Target, UPF0102 protein EHLA_0847 from Eubacteriales: MRRNYGMAAEEAAALFLEEKGIRILERNFRSYHGEIDIIALEKETILIVEVKMRRSKECGTPAEAVNLKKQKRICYTLNYYRMKKQLMDTTAVRFDVIEVDKDLQCHWIKNAFEFQE

Starting nanobody (both chains are numbered sequentially): QVQLQESGGGLVQAGGSLRLSCTTSGFSSNLLILSWFRQAPGEEREFVGAIDVLADSTDYADSVKGRFTISRDNAKNTFYLQMNSLKTEDTAVYYCAKPKGSSWSPKADEYEYWGQGTQVTVSS

The predicted pose of the binder on its target:
């Protein structure tokens, strides 16, 4: 029941990005300490995307929606991805959030947070 | 100023080998996708092959498959086209190109930056 909402929201977010010409690189990419919901490519910029389900009238800033502990796990997992793909430190990366409502409508929040050590 | 610069062209006998280089500069980030095209006299630009670093893949036109190989150097700013078993039909100006989008295409009009080209001439 609720587990299927998470899968549907992530699929909606991936399709939303693809319709905008954004290439999906990975889904549910895992490291020892964390997970990234979607890794995508917009031109030369790697997008690290967190997908969140948005309930009616639940609306916060992107920073409030992804707490610092979660941001650190995402960044750890990004560093693992960088090593695995042999990406240079100068490769452009951005952290985004996609909020998905119960009707599977997506709201894209670019630059939701900065890299956390 | 973004720039693609090919080098390594020249005259070679049929059956020979040649390695072309494409040096990239001025881009805000390292290129992750790059394609090679060629143009023979009186013809349109023809797709030769592409490398996609993130997919760990290379793709080639049927006419060069098994003879040509695309790679990238360790500094990640130079791409190579290794051409083996060259034929007179491979005579052309060779170009490297960066696609407009996040994926390569066999269509030349999907590319936004091109090098100046380097001449490859294969004699019989």
């Amino acid at each position: 029941m609720r587990r299927n909402y998470g899968m549907a929201a992530e699929e909606a977010a991936a399709l939303f990005l693809e319709e905008k010409g954004i290439r999906i690189l990975e889904r549910n990419f895992r490291s020892y300490h964390g997970e990234i919901d979607i890794i995508a490519l917009e031109k030369e910029t790697i997008l690290i995307v967190e997908v969140k389900m948005r309930r009616s009238k639940e609306c916060g800033t992107p920073a409030e929606a992804v707490n610092l502990k979660k941001q650190k796990r995402i960044c750890y997992t990004l560093n693992y991805y960088r090593m695995k793909k042999q990406l240079m430190d100068t490769t452009a990366v951005r952290f985004d959030v996609i909020e998905v409502d119960k009707d599977l409508q997506c709201h894209w929040i670019k630059n939701a947070f900065e890299f956390q050590e | 100023q973004v720039q693609l610069q090919e080098s390594g062209g020249g005259l070679v006998q049929a059956g020979g080998s040649l390695r072309l280089s494409c040096t990239t500069s001025g881009f805000s980030s390292n290129l992750l996708i790059l394609s090679w095209f060629r143009q023979a006299p009186g013809e349109e630009r023809e797709f030769v092959g592409a490398i996609d670093v993130l997919a760990d893949s290379t793709d080639y036109a049927d006419s060069v498959k098994g003879r040509f190989t695309i790679s990238r150097d360790n500094a990640k700013n130079t791409f190579y086209l290794q051409m083996n078993s060259l034929k007179t039909e491979d005579t052309a100006v060779y170009y490297c190109a960066k696609p407009k989008g996040s994926s390569w295409s066999p269509k030349a009009d999907e590319y936004e930056y091109w090098g100046q080209g380097t001449q490859v001439t294969v004699s019989s």

All structures and outcomes here are predictions from a model, and none has been checked by experiment.

## Variant 1

Problem: How does S29→W, in the binder's CDR1, compare with the starting design?

Solution: It is predicted to be neutral, so S29 stays. Serine hydrogen-bonds to the backbone of target A92, whereas tryptophan rests against target E44, perhaps an even trade.

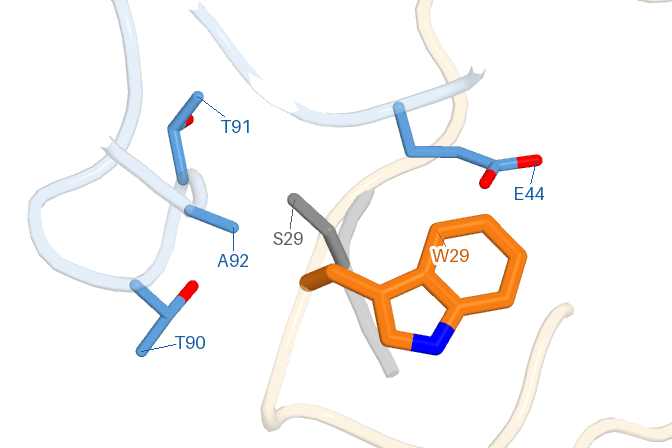
S29→W near target E44 and A92, with the old side chain gray, the new one orange and target residues blue. Throughout, dashed lines are the polar contacts of just the one model drawn; the description keeps to bonds found in a majority of the models.

## Variant 2

Problem: What happens when D52→A removes a charge from CDR2?

Solution: The variant ranks worse. Aspartate forms a salt bridge with target R23, and with alanine the binder cannot be placed reliably. The charge pair probably helps anchor it.

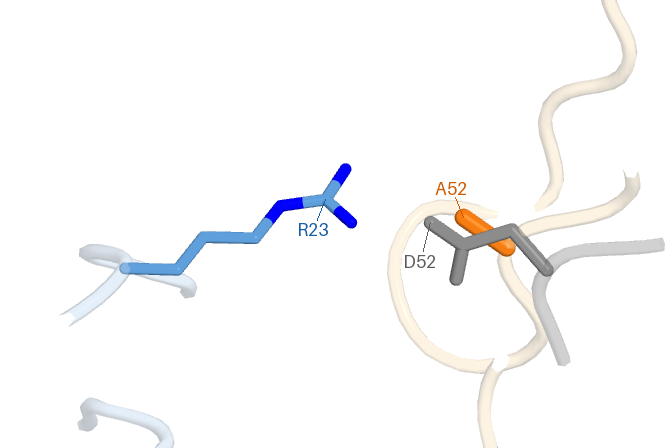
D52→A beside target R23.

## Variant 3

Problem: What does S103→R do in CDR3?

Solution: It is predicted to be beneficial and is carried forward. Serine only grazes target R23, while arginine lies against it. The added packing apparently outweighs the cost of bringing positive charges together.

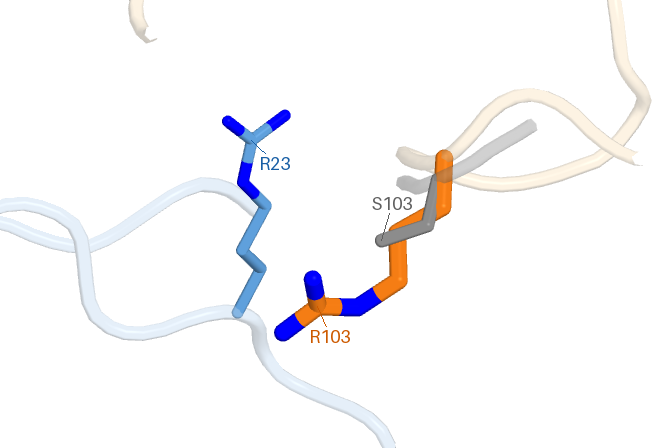
S103→R beside target R23.

## Variant 4

Problem: How do L31→I in CDR1 and L54→V in CDR2 fare together?

Solution: The pair ranks far better, and both are kept. Valine retains leucine's packing with target L25 and backbone hydrogen bond to target K85, but gives up target L41 and L87. Isoleucine brushes target E44, where L31 has no stable contact. Binder N30 gains a hydrogen bond to the backbone of target T91, and binder K76 leaves target M88. The loops may settle differently, but neither substitution can be credited alone.

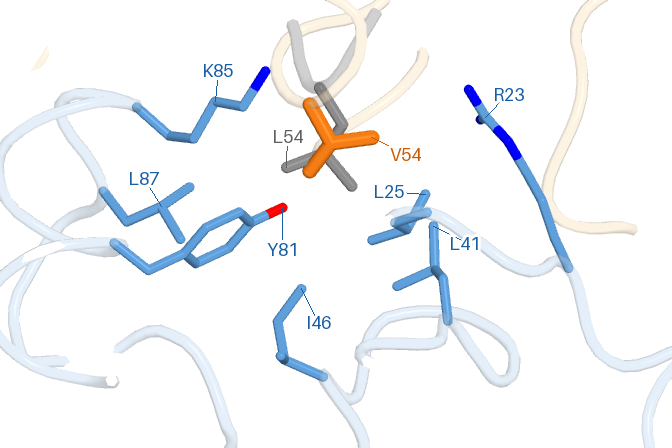
L54→V among target L25, L41, K85 and L87.

## Variant 5

Problem: What follows from A55→D in CDR2 with K107→N in CDR3?

Solution: Together they are predicted to be deleterious. Alanine skims target R23 and K85, while aspartate forms a salt bridge with R23. Neither residue at binder position 107 engages the target consistently, so the contacts do not explain the decline.

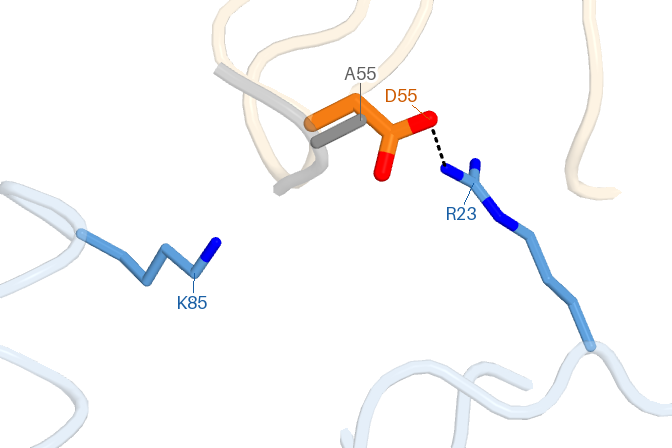
A55→D near target R23 and K85.

## Variant 6

Problem: How does D52→S, a small polar replacement in CDR2, rank?

Solution: It ranks far worse than the best design so far. Serine cannot form the salt bridge to target R23, and the binding arrangement becomes uncertain. A hydroxyl seems no substitute for a negative charge.

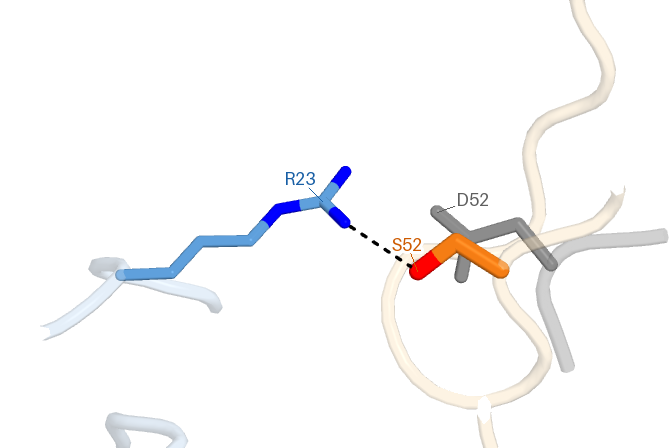
D52→S beside target R23.

## Variant 7

Problem: What is the effect of N30→Y in CDR1?

Solution: The variant is predicted to bind worse. Asparagine packs against target M88 and T90 and hydrogen-bonds to T90 and T91. Tyrosine keeps only the M88 contact, and binder S29 loses its hydrogen bonds to the backbone of target E44 and A92. The ring likely disrupts a shared polar network.

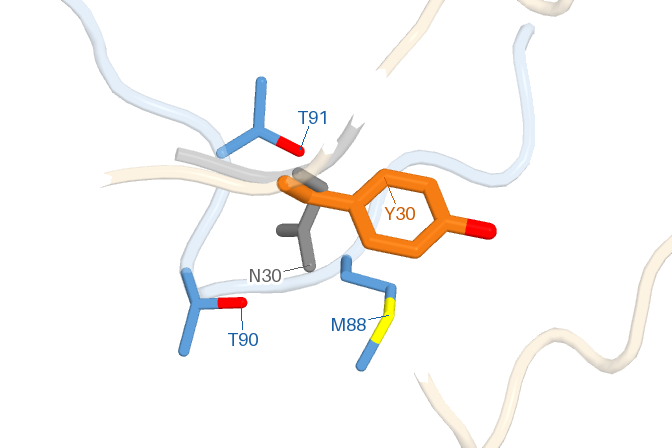
N30→Y near target M88, T90 and T91.

## Variant 8

Problem: Where does V54→I in CDR2, combined with E112→L in CDR3, leave the design?

Solution: It ranks worse. Isoleucine preserves valine's contacts and also reaches target L87. Leucine loses glutamate's salt bridge to target K43, along with its proximity to the like-charged target E44. Binder R72 also loses a hydrogen bond to the backbone of target Q86. The polar losses may outweigh the added packing, though either substitution could be responsible.

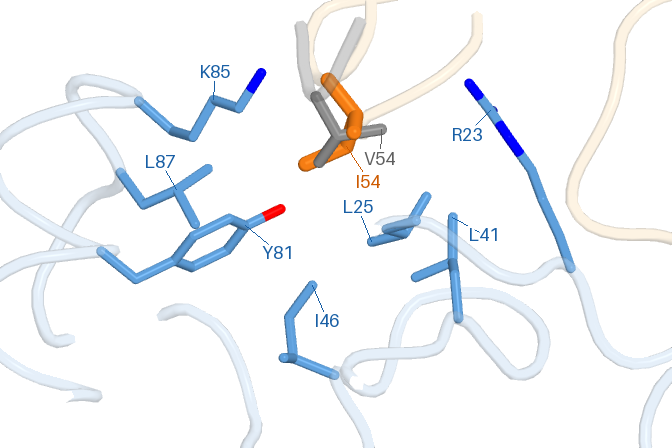
V54→I among target L25, K85 and L87.

## Variant 9

Problem: What results from pairing N30→K in CDR1 with K100→L in CDR3?

Solution: The pair is predicted to be strongly deleterious. The new lysine still touches target M88 but lacks asparagine's hydrogen bonds to target T90 and T91. At binder position 100, a backbone hydrogen bond to target K43 fades to a glancing contact. Both losses may contribute.

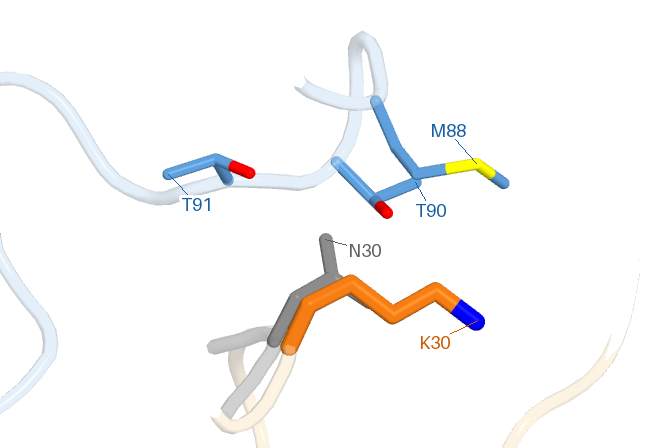
N30→K near target M88, T90 and T91.

## Variant 10

Problem: S102→T adds a methyl group in CDR3. How does it fare?

Solution: It ranks better and becomes the best design so far. Threonine keeps serine's backbone hydrogen bond to target R23 and its packing against target R23 and L41. It also meets target K43, suggesting a snugger fit.

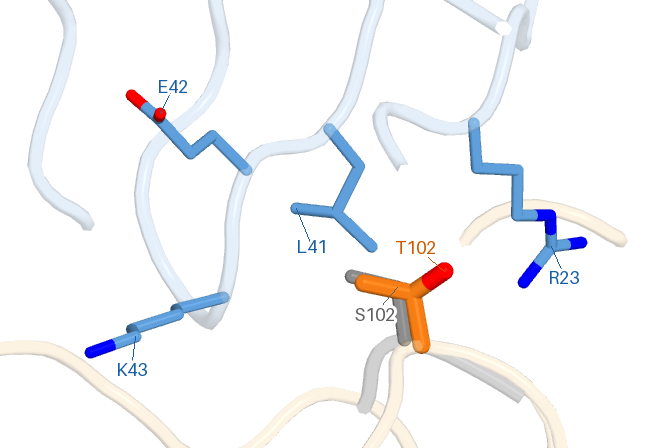
S102→T among target R23, L41 and K43.

## Variant 11

Problem: What does the charge reversal D52→R do in CDR2?

Solution: Predicted binding is far worse. The salt bridge to target R23 disappears, and no dependable binding geometry emerges. As with alanine and serine, the missing negative charge is the likely cause, here possibly compounded by repulsion.

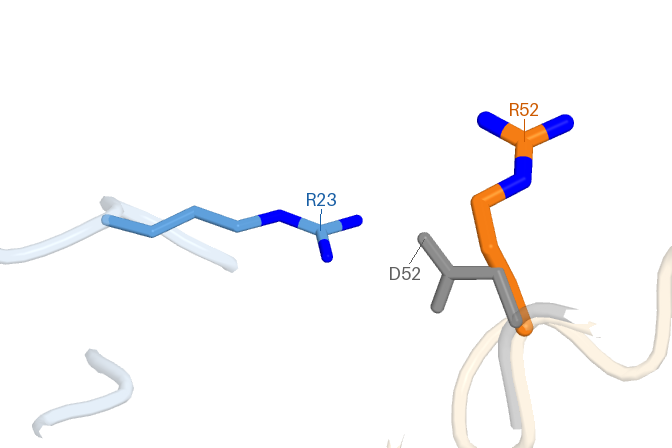
D52→R beside target R23, with the variant overlaid on the earlier design's pose.

## Variant 12

Problem: How does the design respond to S29→Y in CDR1?

Solution: It ranks worse. Serine now nestles against target E44 and A92 and hydrogen-bonds to both backbones, while tyrosine only packs against E44. Binder N30 and L32 gain packing with target T91, but binder N74 loses its bond to the backbone of target Q86. Tryptophan may be tolerated in the starting design because serine has fewer contacts to lose there.

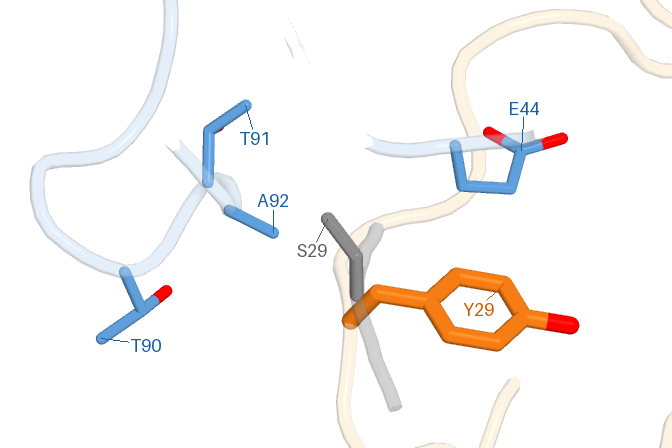
S29→Y near target E44, T91 and A92.

## Variant 13

Problem: What is the outcome of V54→K in CDR2?

Solution: It is predicted to be highly deleterious. Valine contacts target L25 and bonds through its backbone to target K85, but the lysine variant cannot be positioned with confidence. A long, charged side chain probably suits this largely hydrophobic patch poorly.

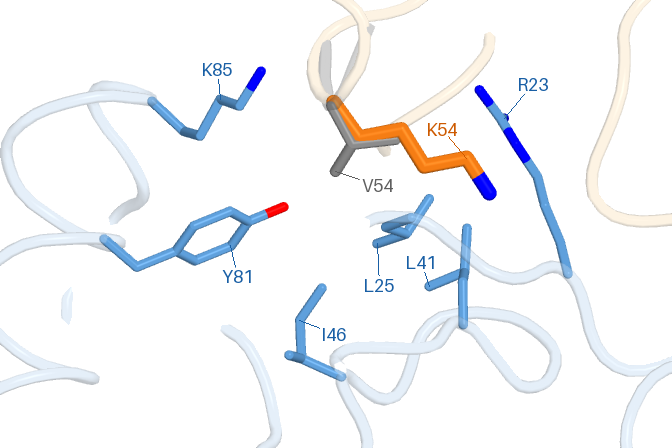
V54→K among target L25, L41 and K85, with the variant overlaid on the earlier design's pose.

## Variant 14

Problem: How does T102→D in CDR3 compare with the best design so far?

Solution: It ranks far worse. Aspartate keeps the contacts with target R23 and L41 and adds a hydrogen bond to the R23 backbone, but leaves target K43. Binder L32 gains contact with target T91, while binder R72 loses its bond to the backbone of target K85. Partly burying a carboxylate may cost more than the new bond returns.

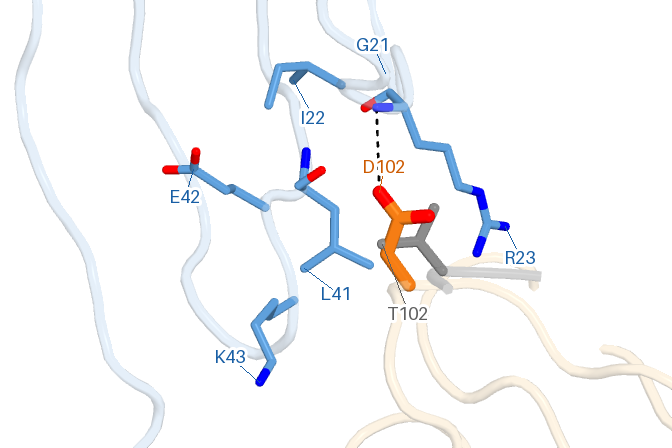
T102→D among target R23, L41 and K43.

## Variant 15

Problem: What happens when N30→S shortens a CDR1 side chain?

Solution: The substitution is predicted to be neutral, and N30 stays. Serine trades packing with target M88 for T91. The bond to the T91 backbone goes, as does binder N74's bond to the backbone of target Q86. Unlike tyrosine or lysine, serine still hydrogen-bonds to target T90 and T91, which may be what matters most.

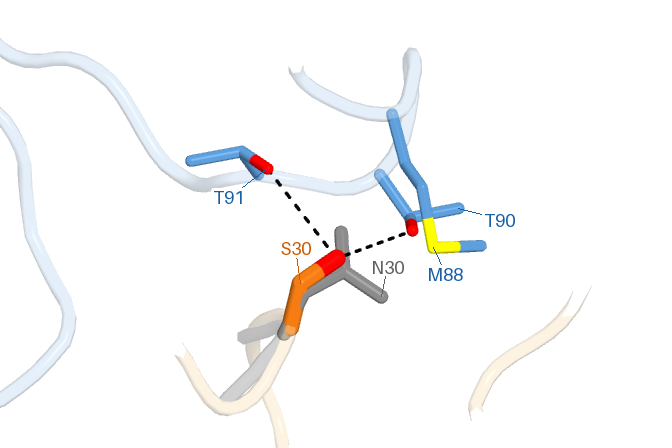
N30→S near target M88, T90 and T91.

## Variant 16

Problem: What does S29→D do in CDR1?

Solution: The variant is predicted to bind worse. Aspartate only skims target E44 and A92, losing serine's hydrogen bonds, and E44 may repel it. Binder N30 gains packing with target T91, but framework R72 and N74 lose bonds to the backbones of target K85 and Q86, respectively.

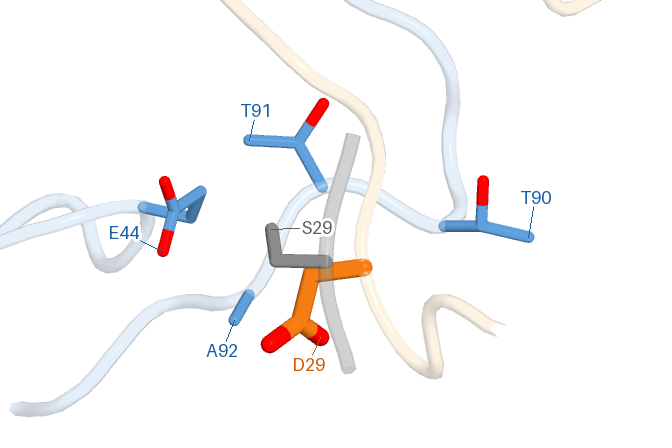
S29→D near target E44 and A92.

## Variant 17

Problem: How does the uncharged S29→N fare in CDR1?

Solution: It ranks worse. Asparagine packs against target E44 and A92 without serine's hydrogen bonds. Binder L32 gains contact with target T91, but binder N30 loses its bonds to T91, and binder R72 its bond to target K85. Charge alone therefore seems not to explain the preference for serine.

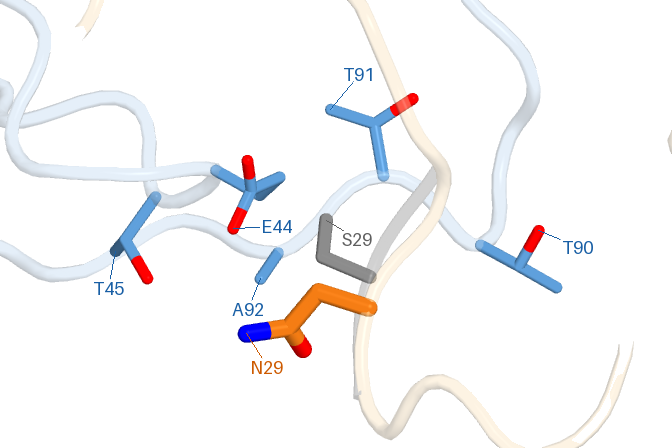
S29→N near target E44, T91 and A92.

## Variant 18

Problem: What is the effect of restoring the original CDR3 residue with R103→S?

Solution: The reversal is predicted to be deleterious. Packing against target R23 dwindles to a light touch, and binder N74 loses its bond to the backbone of target Q86. Arginine's packing again seems worth the nearby like charge.

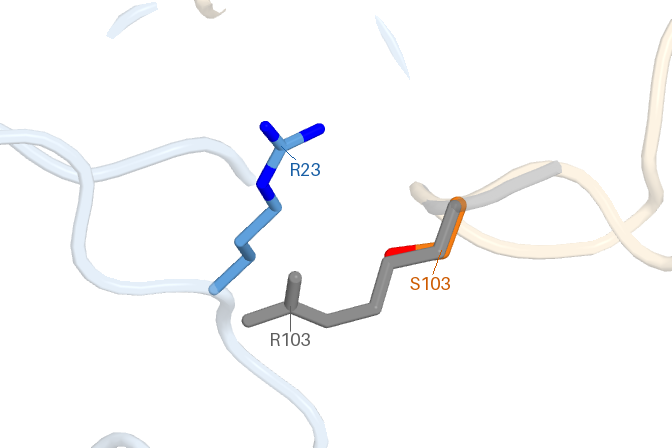
R103→S beside target R23.

## What this target favors

Variant 10 is the overall best. It carries L31→I, L54→V, S102→T and S103→R, ranks far better than the start and has a confidently predicted interface.

Its sequence: QVQLQESGGGLVQAGGSLRLSCTTSGFSSNILILSWFRQAPGEEREFVGAIDVVADSTDYADSVKGRFTISRDNAKNTFYLQMNSLKTEDTAVYYCAKPKGTRWSPKADEYEYWGQGTQVTVSS

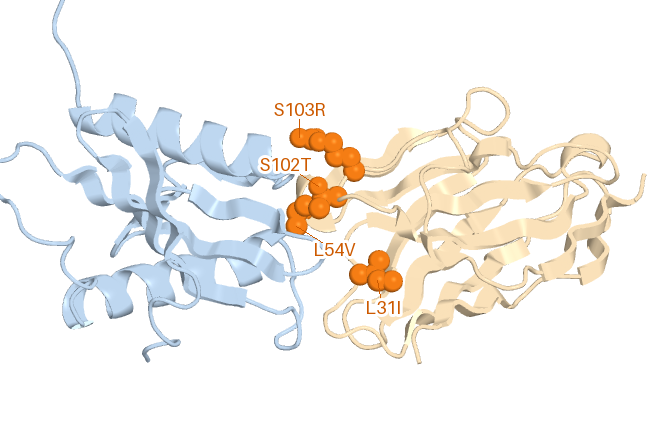
The final complex, with the target pale blue, the binder pale orange and side chains that differ from the start as orange spheres.

The predictions favor surrounding target R23 with an aspartate at binder position 52, a threonine at 102 and an arginine at 103. They favor a hydrophobic residue at binder position 54 against target L25, with valine ranking best alongside binder I31. In CDR1, they prefer small hydrogen-bonding side chains: serine at 29 for the backbone of target E44 and A92, and asparagine or serine at 30 for target T90 and T91. Binder K98 pairs with target E44, and framework R72, N74 and N77 meet target K85, Q86 and M88, though no variant changes these positions.

The predictions disfavor removing the binder's negative charge at 52, placing lysine at 54 or aspartate at 102, and breaking the established CDR1 hydrogen bonds with larger side chains.